# Designing a nanobody against a bacterial four-helix bundle

The target is a bacterial four-helix bundle protein, possibly one domain of a longer chain.

Target sequence: MKEESIIQKKSFAFAIEIYHLSKQLVAKKQFSIADQILRSGTSIGANVEEGHGGHSLKEFSLRISTAYKEAGETRYWLKLLMATGSLSEDQAGKLRTLSLEP

Starting nanobody (VHH): QVQLVESGGGSVQAGGSLRLSCAASGSTSNIFIQGWFRQAPGKEREGVAALLIMGDFTYYADSVKGRFTVSLDNAKNTVYLQMNSLKPEDTALYYCAAMVMVEDGSADFLELTYWGQGTQVTVSA

Computed backbone of the complex, before any changes:
């Protein structure tokens, strides 16, 4: 059994926090942004897992680059939520600690 | 503006070991994945191993799994390829390559931005 990588652990923990944030946004009837951030935020970990299981260097590279692209999009949504008062500093800090960064 | 300098190639007998080094210099902040390719005479170039610079996430070709290990020394900006239990089939010119993030994740990601000059590994029976 191989130990999970740091990126696998962080991206899964990130997805969990995004899931909770998405539910908060839905409760406040912010449906469109909730859907957008849930898709991009959970896609990070999904692509990391696909890269881990890939059979070629091409597939590995594609999946990991896609995960980082999704992380960038998610970071944009989080910035928007902060600026509009829909995200607490505590949640933002926790998500930043877990996010993929170059 | 990234320079890659390889070292550590040479000749060994089957069953032997070699460690390749790839030192990166210049504008290295955008390097996303650093990896090793090889090309034997008359064969297509193949990806051997790669490492995500910001983590411990690695890739290995099936033909080298369990025998080769890729690792990073952040203090030296150097990626290593430890090659154990070498076989004559491993004889090739080994290239270090650095990949930068492509915004849309296109197949051009596998068109590596920066390459080393290559180092020869020869494994005799």
């Amino acid at each position: 059994m191989k130990e999970e990588s740091i990126i696998q652990k962080k991206s899964f923990a990130f997805a969990i926090e995004i899931y909770h944030l998405s539910k908060q946004l839905v409760a406040k009837k912010q449906f469109s942004i909730a859907d957008q951030i849930l898709r991009s935020g959970t896609s990070i970990g999904a692509n990391v897992e696909e890269g881990h299981g890939g059979h070629s260097l091409k597939e590995f590279s594609l999946r990991i680059s896609t995960a980082y692209k999704e992380a960038g999009e998610t970071r944009y949504w989080l910035k928007l939520l902060m600026a509009t008062g829909s995200l607490s500093e505590d949640q933002a800090g926790k998500l930043r600690t877990l996010s993929l960064e170059p | 503006q990234v320079q890659l300098v390889e070292s550590g190639g040479g000749s060994v007998q089957a069953g032997g070991s070699l460690r390749l080094s790839c030192a990166a210099s210049g504008s290295t902040s955008n390097i996303f994945i650093q990896g090793w390719f090889r090309q034997a005479p008359g064969k297509e170039r193949e990806g051997v191993a790669a490492l995500l610079i910001m983590g411990d996430f690695t890739y290995y070709a099936d033909s080298v799994k369990g025998r080769f290990t890729v690792s990073l020394d952040n203090a030296k900006n150097t990626v290593y390829l430890q090659m154990n239990s070498l076989k004559p089939e491993d004889t090739a010119l080994y290239y270090c390559a650095a990949m930068v993030m492509v915004e849309d994740g296109s197949a051009d990601f596998l068109e590596l931005t920066y390459w080393g000059q290559g180092t020869q590994v020869t494994v005799s029976a």

The site lies mainly along the target's helix from L57 to K69, together with the preceding loop, V48, H52 and residues near the chain's ends. Both chains are numbered sequentially, without an antibody numbering scheme.

All structures and binding outcomes here are computer predictions, with no laboratory measurement behind them. Each design makes substitutions in the parent sequence, the best nanobody so far, and is compared with it.

## Design 1

Binder A50 touches target L57, D56 hydrogen-bonds to the target's I6 backbone, and Y59 to its L57 backbone. What does A50→T/D56→S/Y59→G do?

It is expected to reduce affinity sharply, and no reliable complex emerges. Glycine removes both a ring and its hydrogen bond, a plausible cause, though the other substitutions may contribute.

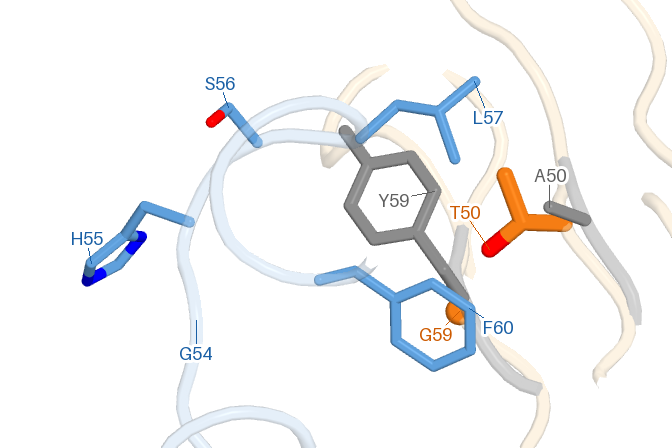
Y59→G and A50→T overlaid on the parent's pose near target L57 and F60, with old side chains gray, new ones orange and target residues blue. The close-ups each come from a single predicted structure, whose polar contacts are dashed; a bond that most other predictions lack is treated as absent in the text.

## Design 2

Binder F32 rests on target I64, S65 and Y68, while M99 grazes S61. How does F32→T/M99→L compare?

Predicted affinity is essentially unchanged, so the parent sequence stays. T32 keeps only target Y68, and L99 brushes S61 and S65. An aromatic ring at 32 seems dispensable.

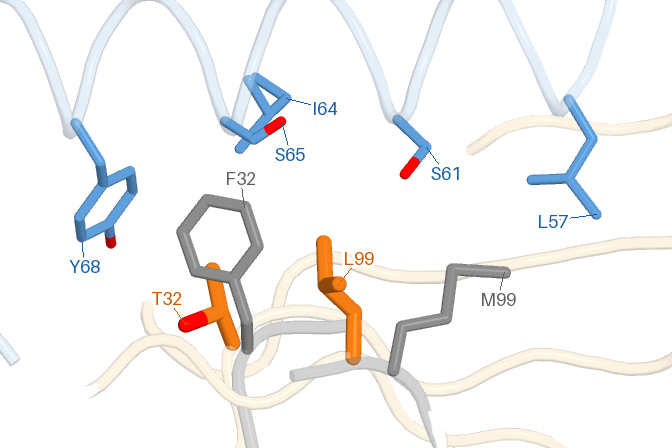
F32→T and M99→L near target S61, I64, S65 and Y68.

## Design 3

Beside binder F32, I33 packs against target F60, S61 and I64, and in CDR3, L110 meets target K58. What follows from F32→S/I33→F/L110→S?

A large reduction in affinity is expected, with no dependable pose. The serines remove nonpolar surface and phenylalanine may crowd the helix, but these effects cannot be separated.

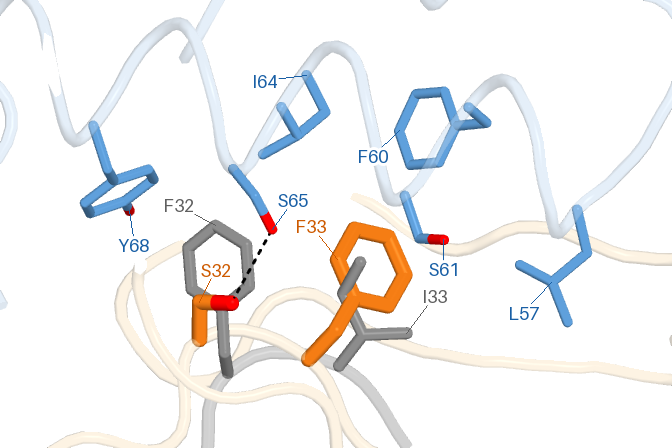
I33→F and F32→S near target F60, I64 and Y68.

## Design 4

Binder F57 lies among target I7, Q8, V48, G51, H52, F60 and I64, and binder L110 touches target K58. What about F57→L/L110→G?

The pair is expected to enhance affinity and becomes the parent sequence. Binder L57 retains target I7, H52, F60 and I64, while G110 just brushes S61. Lost contacts do not explain a gain; perhaps smaller side chains let the surfaces settle together.

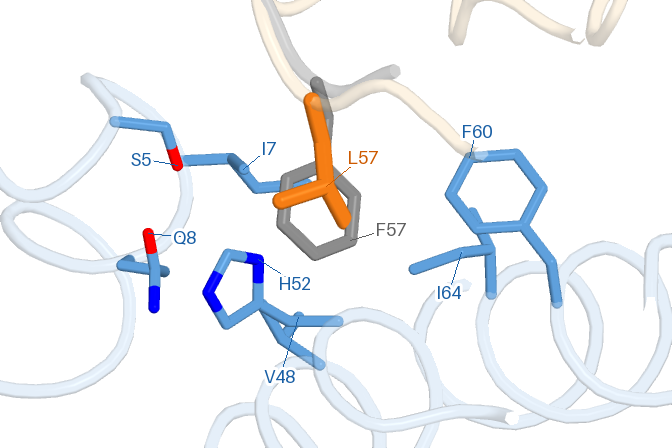
F57→L near target I7, H52, F60 and I64.

## Design 5

Binder L52 now contacts target I64 and Y68, Y59 covers S56, L57 and F60, and F109 meets S65 and K69. How does L52→Y/Y59→N/F109→N fare?

Expected affinity falls steeply, and the binder's placement is uncertain. Tyrosine may be too large at 52, while the asparagines give up aromatic packing.

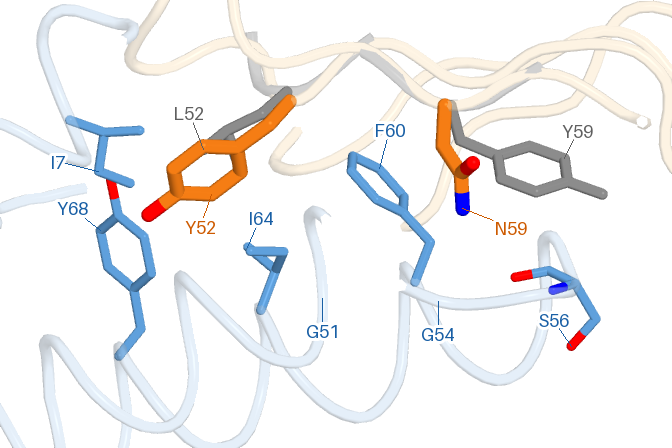
Y59→N and L52→Y overlaid on the parent's pose near target S56, F60 and I64.

## Design 6

Binder D56 sits against target S5 and I6, bonding to the latter's backbone, and M101 touches target Y68 and P102. What is the effect of D56→W/M101→L?

This design is expected to reduce affinity greatly and yields no trustworthy pose. Tryptophan cannot accept a hydrogen bond as aspartate does, which may matter, though L101 is not tested alone.

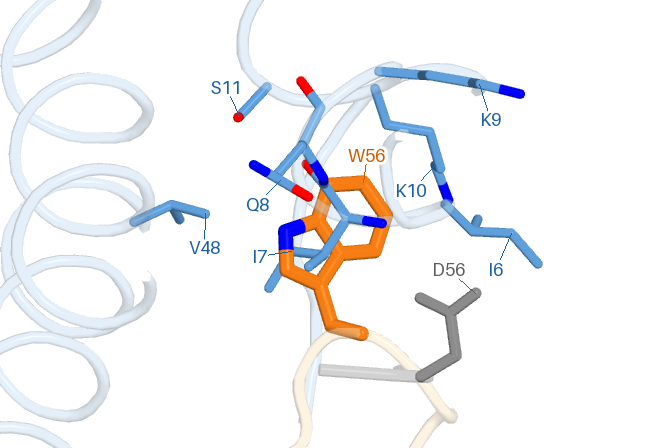
D56→W overlaid on the parent's pose near target I6, I7 and Q8.

## Design 7

Binder F32 and L52 both touch target I64 and Y68. What happens with F32→D/L52→F?

Much weaker binding is predicted, without a settled pose. Burying a carboxylate against nonpolar residues is costly, and a ring at 52 may again be too bulky.

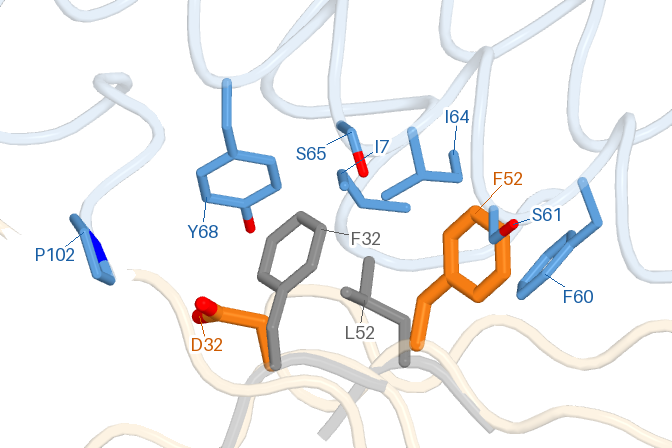
L52→F and F32→D overlaid on the parent's pose near target F60, I64 and Y68.

## Design 8

Binder I33 and L57 share target F60 and I64, and G110 grazes S61. Where does I33→F/L57→F/G110→P lead?

It is expected to reduce affinity severely, and no convincing complex forms. The starting design accommodates phenylalanine at 57, so suspicion falls more on F33, the rigid proline or the combination.

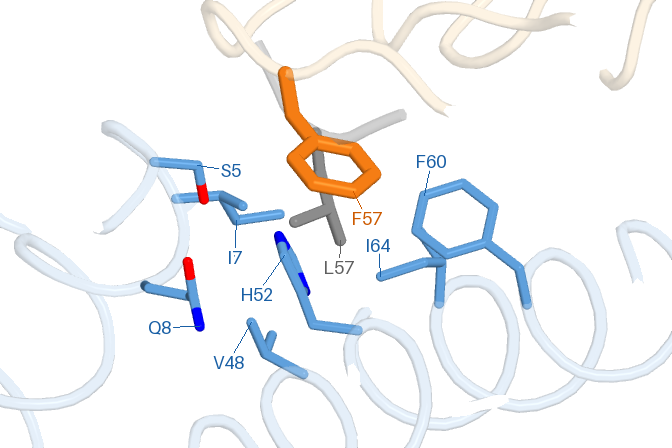
L57→F near target I7, V48, H52 and F60.

## Design 9

With binder I33 and L57 still against target F60 and I64, what does I33→T/L57→Q bring?

A major loss of affinity is expected, and the pose is unresolved. Both substitutions bring polar groups to a hydrophobic patch, probably shedding water without finding replacement partners.

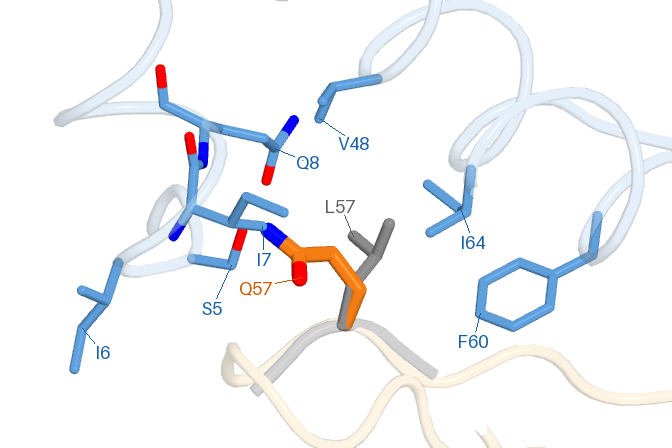
L57→Q overlaid on the parent's pose near target I7, F60 and I64.

## Design 10

Binder I33 contacts target F60, S61 and I64, whereas M54 only skims target E101 and P102. How does I33→F/M54→T perform?

The pair is expected to reduce affinity. F33 keeps target F60 and S61 but trades I64 for L57, and T54 hydrogen-bonds to target Y68. Binder F109 also shifts from target S65 toward G72. The ring may displace the binder at a cost the new bond does not repay.

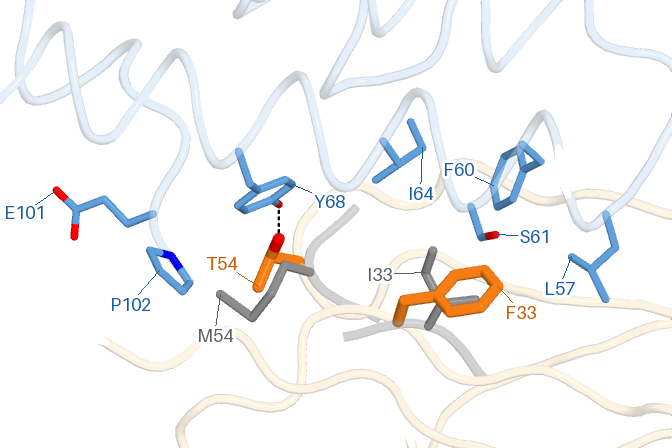
I33→F and M54→T near target L57, F60, I64 and Y68.

## Design 11

Binder A50 packs on target L57 and F60, binder L57 on I7, H52, F60 and I64, and L112 grazes target L57. What comes of A50→I/L57→N/L112→Y?

Affinity is expected to drop heavily, with no credible pose. Position 50 may have little room beyond a methyl group, and asparagine at 57 poorly matches its largely nonpolar surroundings.

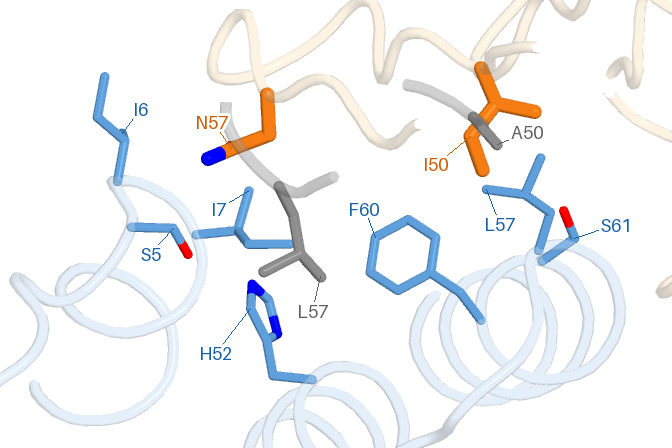
L57→N and A50→I near target I7, H52, L57 and F60.

## Design 12

Binder I33 lies on target F60 and I64, D56 bonds to the I6 backbone, and F109 touches S65 and K69. What should I33→N/D56→L/F109→Q do?

It is expected to reduce affinity by a wide margin, leaving the pose undetermined. Two hydrophobic residues turn polar and a hydrogen-bonding one turns hydrophobic; any could be responsible.

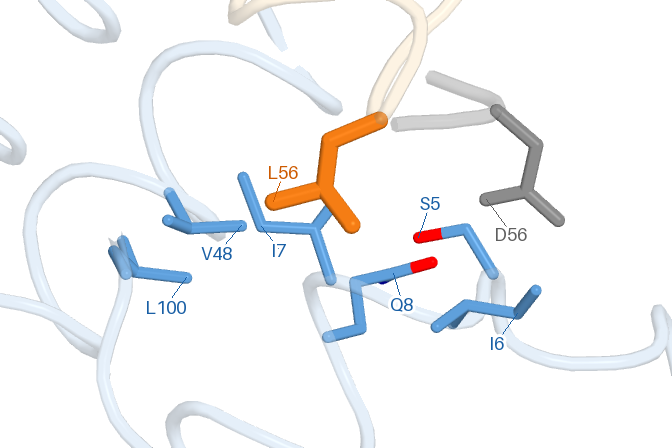
D56→L overlaid on the parent's pose near target S5, I6 and I7.

## Design 13

Binder Y59 bonds to the target's L57 backbone, D104 has no lasting contact, and G105 skims target K69. How does Y59→N/D104→R/G105→L turn out?

Reduced affinity is expected. N59 still touches target L57 and F60 but bonds to the G54 backbone instead, and neither R104 nor L105 engages the target. Binder F37, D56 and L57 lose some packing, suggesting that tyrosine helps seat its neighbors.

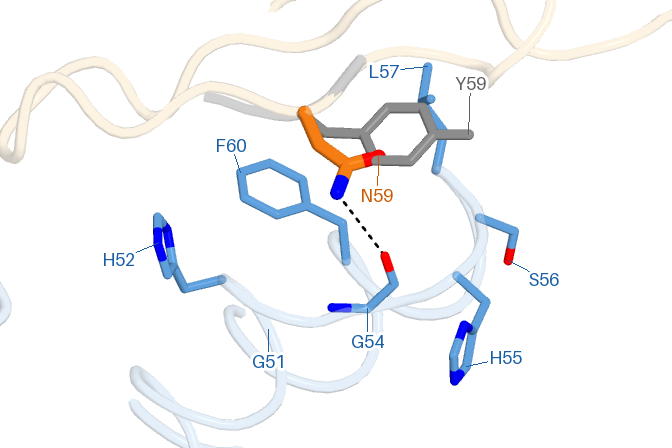
Y59→N near target G54, S56, L57 and F60.

## Design 14

Binder F32 and L52 share target I64 and Y68, and D104 makes no steady contact. What is the result of F32→L/L52→V/D104→Y?

These substitutions are expected to enhance affinity, and all pass into the parent sequence. L32 keeps target I64, S65 and Y68, V52 packs on F60 and I64, and Y104 grazes G72. Binder D56 adds a bond to the target's I7 backbone, and M101 reaches K69, although F109 leaves S65. Compact aliphatic side chains may let the loops sit closer.

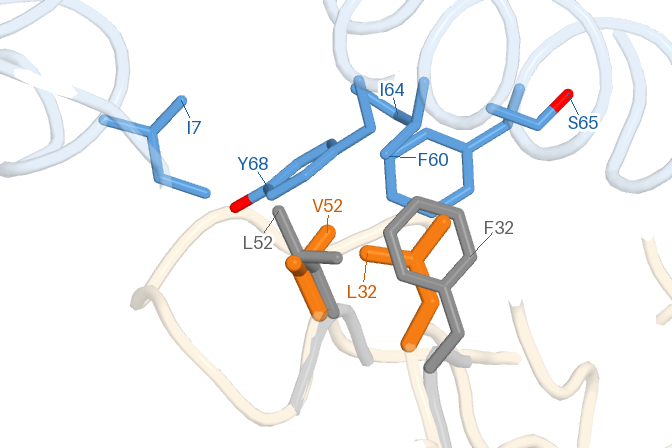
F32→L and L52→V near target F60, I64, S65 and Y68.

## Design 15

Binder G55 has no stable contact, D56 bonds to the target's I6 and I7 backbone, and Y59 to its L57 backbone. What about G55→D/D56→E/Y59→F?

The design is expected to reduce affinity. D55 touches target I7 and F59 packs along H55 to L57 and on F60, but F59 lacks the bonding hydroxyl and the longer E56 disengages. The missing hydrogen bonds are the likeliest explanation.

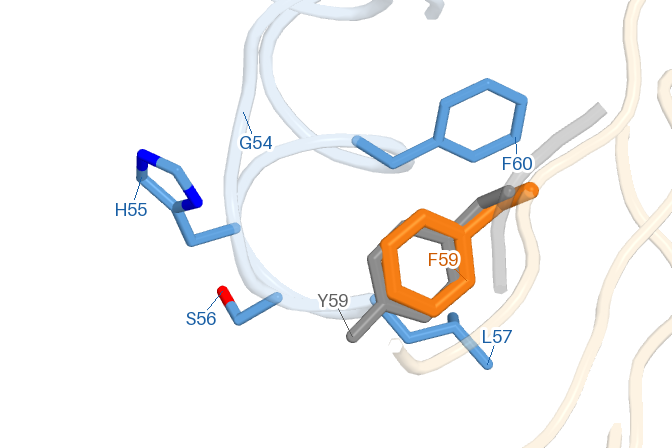
Y59→F near target H55, S56, L57 and F60.

## Design 16

Binder I33 meets target F60, S61 and I64, G55 is free, and Y59 covers S56, L57 and F60. How does I33→E/G55→E/Y59→N compare?

Far lower affinity is expected, and no pose is reliable. N59 permits a pose in design 13, so the glutamates probably add to the damage, particularly a charge facing the hydrophobic patch.

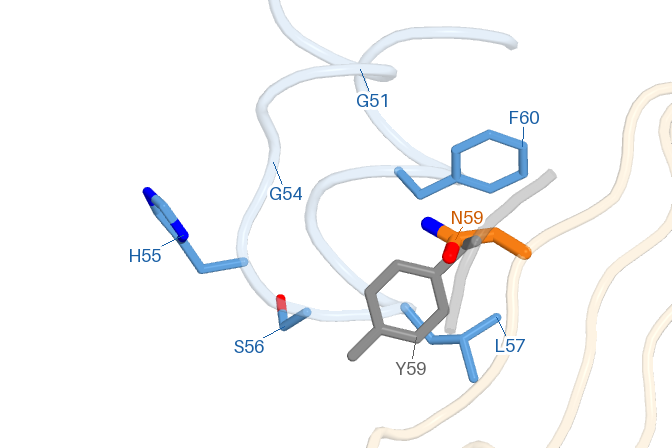
Y59→N near target G54, S56, L57 and F60.

## Design 17

Binder V102 and L112 have no steady contacts, and F109 touches target K69. What does V102→P/F109→L/L112→F do?

It is expected to enhance affinity and replaces the parent sequence. Binder P102 and L109 both pack on target S65 and K69, and F112 reaches target L57 and S61. Binder M99 now packs on S65, and the G110 backbone hydrogen-bonds to S61 and S65, although D56 loses its bond to I7 and M101 leaves K69. Proline may brace CDR3 against the helix, but no substitution is isolated.

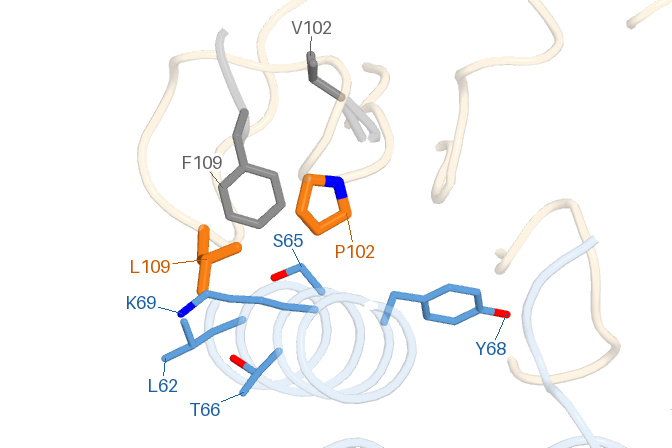
F109→L and V102→P near target S65, Y68 and K69, with the old binder overlaid on the new pose.

## What the target wants

Design 17 is the best overall, combining the substitutions of designs 4, 14 and 17. It has a confidently modelled interface and is expected to bind far more tightly than the start.

Final sequence: QVQLVESGGGSVQAGGSLRLSCAASGSTSNILIQGWFRQAPGKEREGVAALVIMGDLTYYADSVKGRFTVSLDNAKNTVYLQMNSLKPEDTALYYCAAMVMPEYGSADLGEFTYWGQGTQVTVSA

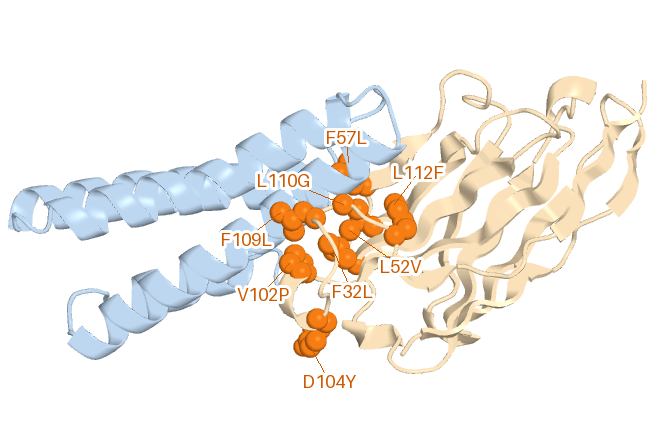
The final complex, with the target pale blue, the binder pale orange and side chains that differ from the start as orange spheres.

The predictions favor compact aliphatic side chains around target F60 and I64: binder I33, V52 and L57, with L32 alongside and a small A50 facing target L57. They favor keeping binder D56 and Y59, which hydrogen-bond to the target backbone at I6 and L57. In CDR3, they favor P102 and L109 against target S65 and K69, F112 against target L57 and S61, and glycine at 110, whose backbone bonds to the helix's serines.

They disfavor designs with polar side chains at binder 33, 57 or 109, charge at 32, rings at 33 or 52, larger residues at 50, or replacements for D56 or Y59. Because substitutions always come in groups, each single-position preference remains an inference.